User: The target is KhpA, an RNA-binding protein from Deinococci, or possibly one domain of it. Where does this antibody Fv sit on it?

Target: MVVELVTYIAQNLVADPDRLEVEAREGGRGLTINIRCAKGDAGRIIGRGGRTINSIRTLARAAAEGHERVEVQLVDA

Starting Fv: VH: EVQLVESGGGLVQPGGSLRLSCAASGFTFSYYAMNWVRQAPGKGLEWVSYISKNGDSTYYADSVKGRFTISRDNAKNSLYLQMNSLRAEDTAVYYCARNHFIIIGPRIAFTFDYWGQGTLVTVSS VL: DIVMTQSPLSLPVTPGEPASISCRSSQSLLGSNGRNYLDWYLQKPGQSPQLLIYLASRRFSGVPDRFSGSGSGTDFTLKISRVEAEDVGVYYCMQHVTLYTFGQGTRLEIK

Structure prediction before any mutation:
Amino acid sequence: MVVELVTYIAQNLVADPDRLEVEAREGGRGLTINIRCAKGDAGRIIGRGGRTINSIRTLARAAAEGHERVEVQLVDA
Amino acid sequence: EVQLVESGGGLVQPGGSLRLSCAASGFTFSYYAMNWVRQAPGKGLEWVSYISKNGDSTYYADSVKGRFTISRDNAKNSLYLQMNSLRAEDTAVYYCARNHFIIIGPRIAFTFDYWGQGTLVTVSS
Amino acid sequence: DIVMTQSPLSLPVTPGEPASISCRSSQSLLGSNGRNYLDWYLQKPGQSPQLLIYLASRRFSGVPDRFSGSGSGTDFTLKISRVEAEDVGVYYCMQHVTLYTFGQGTRLEIK
């Protein structure tokens, strides 16, 4: 499941997984995944030049297999 | 659009049985844990039962434990409540409710984000 | 068992004025992760309940910003900054630390 994949990846990136939050908003047309974390972990999720979060987006879209549109966002708590 | 539609309510005598159904559409049903919540006429809300997304875990309010059974069929996008040994105090509108999909650390939040319109169960002699 | 107590039980309000509803729990709803497991629901006349606020302070999708939730631990408040006629109904708080318990409801009415 796409949201569980994103959660698994984020859990392995952060220093404080107890503060990690992954929320899915599913409508009739697509899936939005919001990630919240401890402030010190934001850089671990984003990565240098956004490379890590863009890789997460690519994997999430690949896991969806074209069945739904997927957005992944890091949001402030 | 997320839709939840309950059916199967009606008039039943004490000690009788009913089976409620909830038909889901507009979302991927197998991603969500589901609940039954009831409301006696003129009264507040009371949670009744929970079932996990794959059906592996179920929980019941003490007032219905041993008498009610929650189940789901993900292939049919359907949630069920088998109600046995019905009592007058089970008279209520029964709602199915979807848990919001949010994971916080090791915990899954159990907010009810969408509700059906409800089906009335009347237990009367 | 966690007991949820709302006050007031009945709340007559003049349109355009603010409203405030209190919810108290018998045990803390604050998790070790800093989250408060408290939701607010509205049941309009003749309708099923709808989610307004989750995790104490987050507005659900489509809920107007005149609704806000606050509080932590055992004391929580739902505020409506300017009551509109469509806001009438019964407001319920609910805890989800151990299973689910609803408050008894607060009926908001237009005077």

Expert: It covers the target's acidic strand from Glu21 to Glu26 and the neighboring helix bearing Val3, Glu4 and Thr7. Heavy-chain CDR3 pairs with that strand backbone to backbone. Numbering is sequential along each chain, not an antibody scheme. All structures and binding effects here are computational judgments of a modelled interface, not measurements.

User: What comes of heavy-chain Tyr32 to Trp and Ile102 to Val, with light-chain Phe60 to Tyr?

Expert: This step is predicted to be beneficial and becomes the current lead. Trp32 keeps the hydrogen bond to target Glu26 and spreads its larger ring over Ala24 and Arg25. Val102 retains target Glu23 but leaves Glu21, while Tyr60 newly reaches Arg25. Broader strand coverage may explain the gain, though no substitution is isolated.

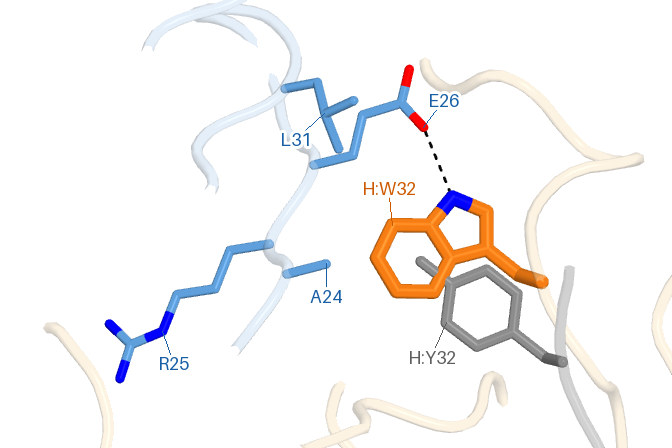
Heavy-chain Tyr32 (gray) to Trp (orange), with target Ala24, Arg25, Glu26 and Leu31 (blue). These views use one predicted model apiece and draw its polar contacts as dashes; only those that persist from model to model count as bonds in the text.

User: And heavy-chain Trp32 to Tyr, Ala33 to Ser and Val102 to Thr?

Expert: They are predicted to be strongly deleterious, and the antibody can no longer be placed reliably. Ala33 had no steady target contact, so the smaller ring at 32 or the polar threonine beside target Glu23 may be responsible.

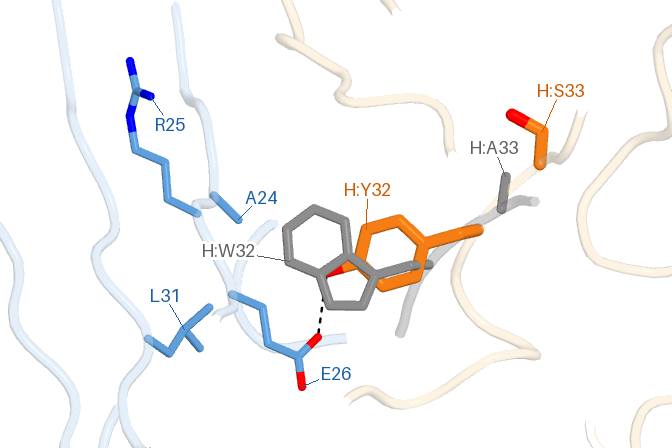
Heavy-chain Trp32 to Tyr and Ala33 to Ser, near target Ala24, Arg25 and Glu26.

User: What about heavy-chain Ile103 to Pro with light-chain Tyr54 to Gly?

Expert: The pair is predicted to destabilize the complex greatly, leaving its geometry uncertain. Ile103 lay against target Thr7 and paired with the Val22 backbone, which proline, lacking an amide hydrogen, probably disrupts. Glycine also removes the side chain that hydrogen-bonded to target Glu23 and Arg25.

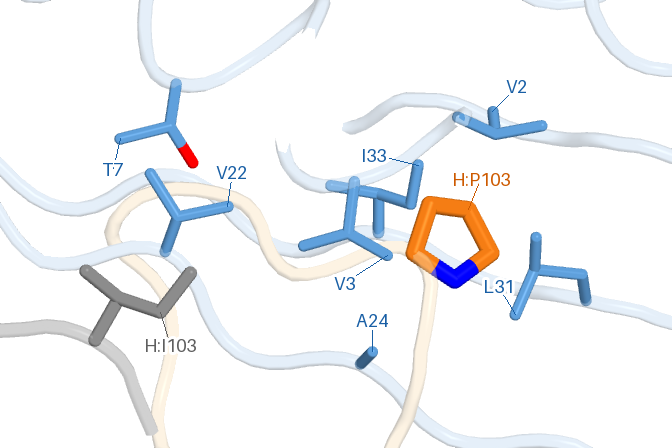
Heavy-chain Ile103 to Pro, overlaid on the earlier pose, near target Val3, Thr7 and Val22.

User: How does heavy-chain Trp32 to Tyr fare with light-chain Arg35 to Lys?

Expert: This is expected to be a much weaker binder, with no dependable placement. Trp32 covered target Ala24 through Glu26, and Arg35 formed a salt bridge with Glu21. Lysine keeps the charge, making the smaller ring a plausible but unproven cause.

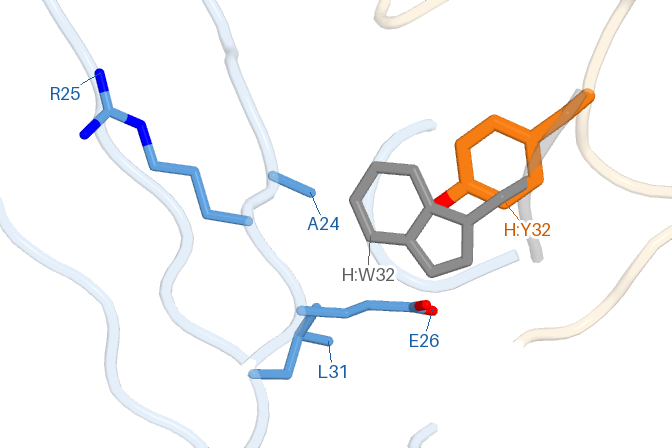
Heavy-chain Trp32 to Tyr, beside target Ala24, Arg25 and Glu26.

User: What of heavy-chain Thr28 to Ile and Gly105 to Asp, plus light-chain Tyr54 to Arg?

Expert: The step is predicted to be severely damaging, and the binding mode is unresolved. Isoleucine lacks the hydroxyl that bonded to target Glu26. Aspartate may disturb backbone pairing with target Leu20, and arginine replaces a ring that rested on Glu23.

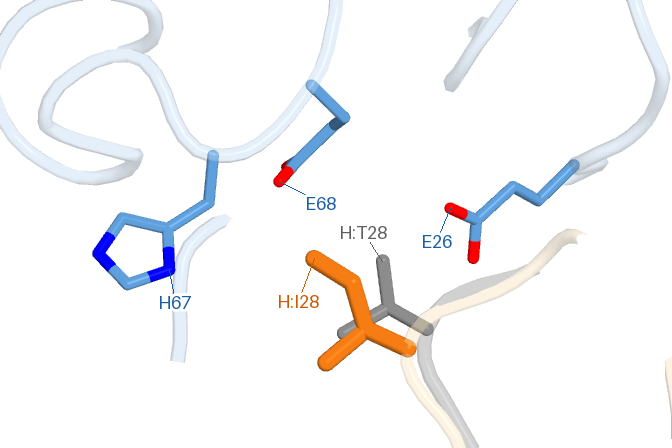
Heavy-chain Thr28 to Ile, overlaid on the earlier pose, near target Glu26, His67 and Glu68.

User: And light-chain Arg35 to Lys with Leu38 to Phe?

Expert: This variant is predicted to bind more tightly and becomes the current lead. Lys35 preserves the salt bridge to target Glu21, while position 38 makes no steady target contact either way. Heavy-chain Phe101 loses its backbone bond to target Ala24, and light-chain Tyr60 leaves Arg25, so the contacts don't explain the gain.

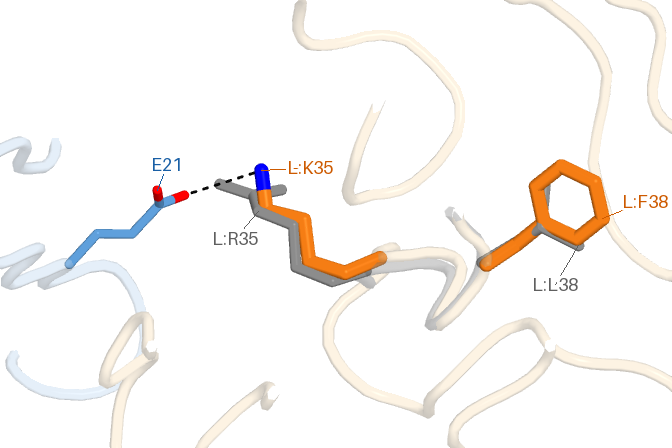
Light-chain Arg35 to Lys and Leu38 to Phe, with target Glu21.

User: What follows from heavy-chain Tyr31 to Asn, Arg98 to Tyr and Val102 to Ile?

Expert: Binding is predicted to be far weaker. Tyr31 leaned on target Val2 and Glu68, whereas asparagine only grazes Glu26. Tyr98 still bonds to the target's Glu26 backbone, and Ile102 still meets Glu23. Losing aromatic packing at 31 and a positive charge near this acidic strand could both matter.

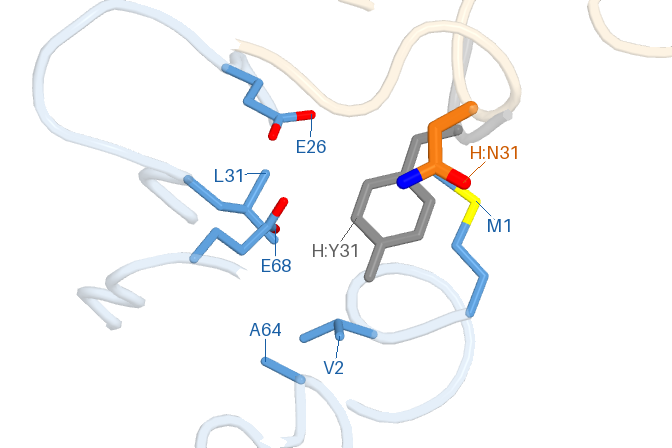
Heavy-chain Tyr31 to Asn, among target Met1, Val2, Glu26 and Glu68.

User: How about heavy-chain Phe27 to Met, Gly105 to Arg and Pro106 to Lys?

Expert: Together they are predicted to be highly deleterious. Arg105 gains a salt bridge with target Asp18 but forfeits glycine's backbone bond to Leu20. Met27 only brushes target Glu26, where phenylalanine packed, and position 106 shifts its faint contact from Asp18 to Gln11. The new charge pair apparently cannot offset the losses.

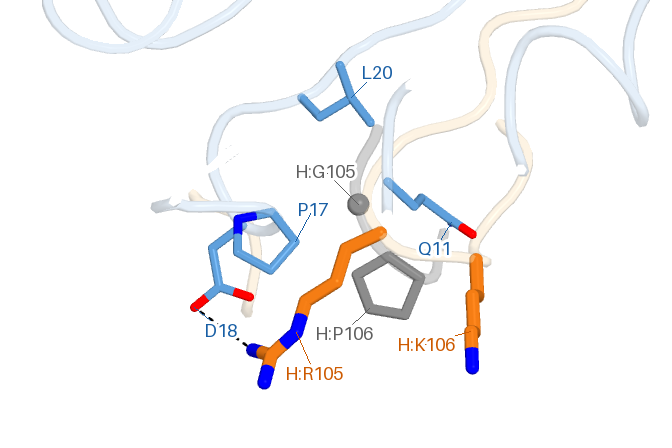
Heavy-chain Gly105 to Arg and Pro106 to Lys, near target Gln11, Asp18 and Leu20.

User: And heavy-chain Phe27 to Tyr, His100 to Lys and Gly105 to Trp?

Expert: A large destabilization is predicted, with no trustworthy structure. His100 hydrogen-bonded to target Glu23 and the Ala24 backbone, an arrangement flexible lysine may not reproduce. Tryptophan might crowd the pairing with target Leu20, while the effect of an added hydroxyl near Glu26 is unclear.

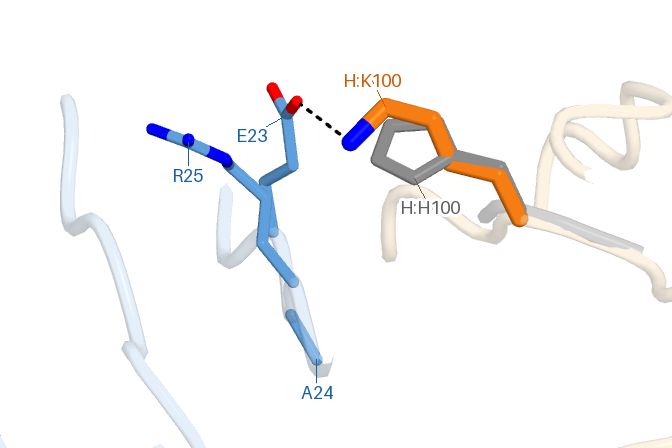
Heavy-chain His100 to Lys, beside target Glu23, Ala24 and Arg25.

User: What do heavy-chain Lys53 to Asn, Phe101 to Tyr and Gly105 to Arg do?

Expert: They are expected to give a weaker binder. Asn53 loses the salt bridge to target Glu4, and Tyr101 keeps Val3 but drops Ala24. Arg105 now rests against target Pro17, again without the Leu20 backbone bond. Any of these losses could contribute.

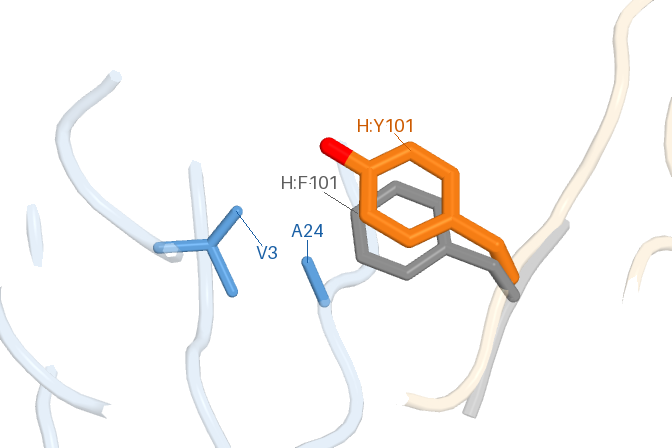
Heavy-chain Phe101 to Tyr, with target Val3 and Ala24.

User: What about heavy-chain Thr111 to Ser, with light-chain Val97 to Ala and Thr98 to Asn?

Expert: The step is predicted to be advantageous, making this the current lead. None of these positions steadily touches the target, before or after. Elsewhere, heavy-chain Tyr31 gains target Leu31 and light-chain Tyr60 regains Arg25, while heavy-chain His100 releases target Ala24 and Arg25. An indirect adjustment of the loops is possible.

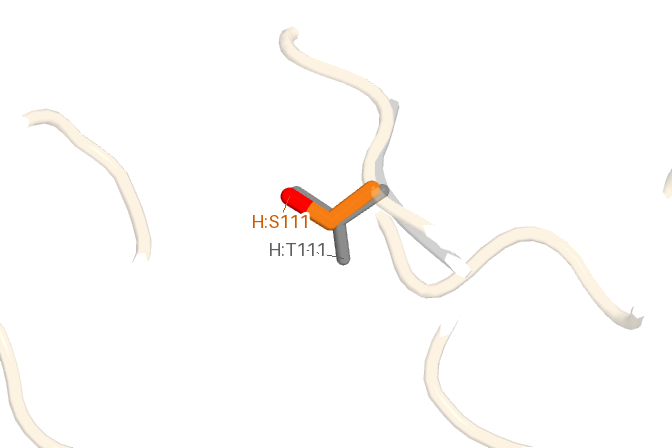
Heavy-chain Thr111 to Ser, with no target residue close enough to draw.

User: And heavy-chain Tyr114 to Phe with light-chain Arg58 to Ile?

Expert: These are predicted to be very damaging, and no clear docking emerges. Tyr114 only skimmed target Glu26, whereas Arg58 formed a salt bridge with Glu21. Losing that bridge seems the likelier cause, even though isoleucine removes a like charge beside target Arg36.

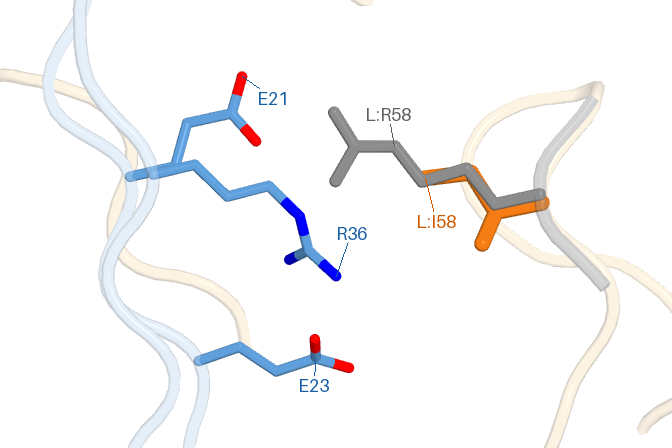
Light-chain Arg58 to Ile, near target Glu21, Glu23 and Arg36.

User: How do heavy-chain Tyr31 to Arg and Ile103 to His fare with light-chain Arg58 to Tyr?

Expert: The variant is predicted to bind more weakly. Arg31 forms salt bridges with target Glu26 and Glu68 but loses Met1. His103 keeps isoleucine's contacts with target Thr7 and Val22, though it is more polar. Tyr58 trades the salt bridge to target Glu21 for a hydrogen bond and packing. The added charge pairs seemingly fail to compensate.

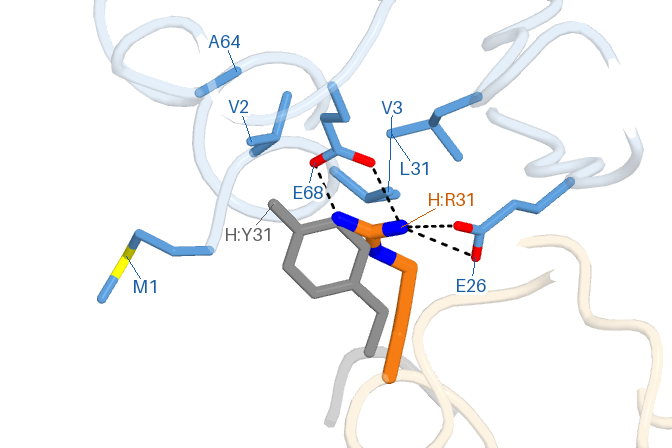
Heavy-chain Tyr31 to Arg, among target Met1, Glu26, Leu31 and Glu68.

User: What of heavy-chain Ile104 to Leu, with light-chain Lys35 to Leu and Tyr60 to Met?

Expert: A far weaker binder is expected, and its position is uncertain. Ile104 and Lys35 both engaged target Glu21, and Tyr60 lay against Arg25. Leucine cannot replace lysine's salt bridge, so leaving that glutamate in greasier surroundings may be costly.

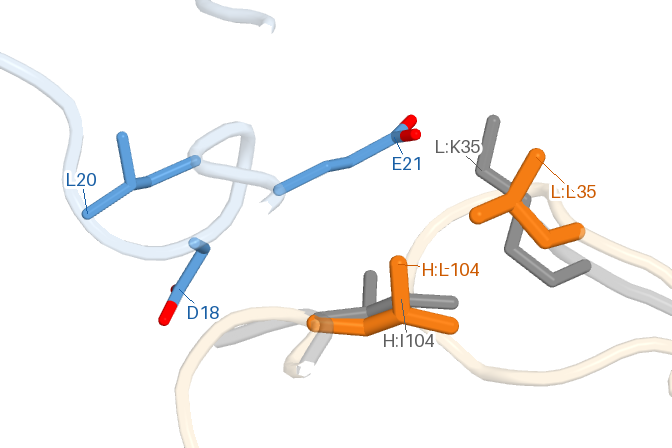
Heavy-chain Ile104 to Leu and light-chain Lys35 to Leu, near target Asp18, Leu20 and Glu21.

User: And heavy-chain Trp32 to Tyr, Ala33 to Ser and Val102 to Ile?

Expert: They are predicted to destabilize the complex sharply, leaving no reliable arrangement. Tryptophan's coverage of target Ala24 through Glu26 may again be missed. Yet Tyr32 and Ile102 both contacted the strand in the starting design, and Ala33 had no steady contact, so this explanation is incomplete.

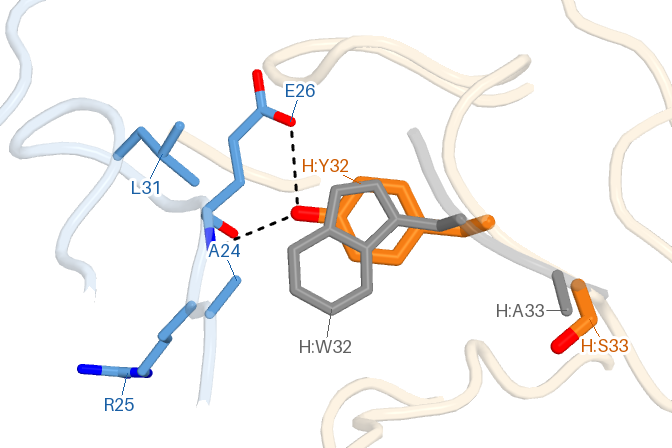
Heavy-chain Trp32 to Tyr and Ala33 to Ser, beside target Ala24, Arg25, Glu26 and Leu31.

User: Which design is best overall?

Expert: The current lead, which is predicted to bind far more tightly than the start. It carries forward heavy-chain Trp32, Val102 and Ser111, and light-chain Lys35, Phe38, Tyr60, Ala97 and Asn98.

Final Fv: VH: EVQLVESGGGLVQPGGSLRLSCAASGFTFSYWAMNWVRQAPGKGLEWVSYISKNGDSTYYADSVKGRFTISRDNAKNSLYLQMNSLRAEDTAVYYCARNHFVIIGPRIAFSFDYWGQGTLVTVSS VL: DIVMTQSPLSLPVTPGEPASISCRSSQSLLGSNGKNYFDWYLQKPGQSPQLLIYLASRRYSGVPDRFSGSGSGTDFTLKISRVEAEDVGVYYCMQHANLYTFGQGTRLEIK

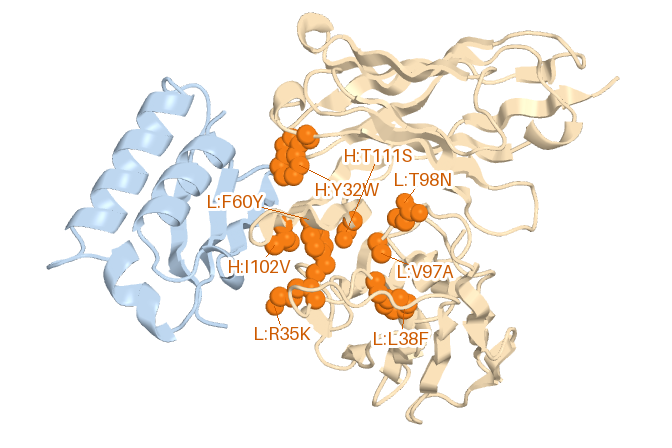
The final complex, with the target pale blue, the antibody pale orange and changed side chains as orange spheres.

User: What does this target want from a binder?

Expert: The predictions favor a heavy-chain CDR3 that pairs with the target backbone through Ile103 and Gly105, with hydrophobic side chains from 101 to 104 and His100 bonding to target Glu23. They favor aromatic cover from heavy-chain Phe27, Tyr31 and Trp32 and light-chain Tyr54 and Tyr60. The target's acids take polar or positive partners: heavy-chain Thr28 for Glu26, heavy-chain Lys53 for Glu4, and light-chain Lys35 and Arg58 for Glu21.

They disfavor shrinking heavy-chain Trp32, replacing Gly105, putting proline in the paired segment, or removing those positive charges, even when salt bridges appear elsewhere. Because every step combines substitutions, each single-position preference remains an inference.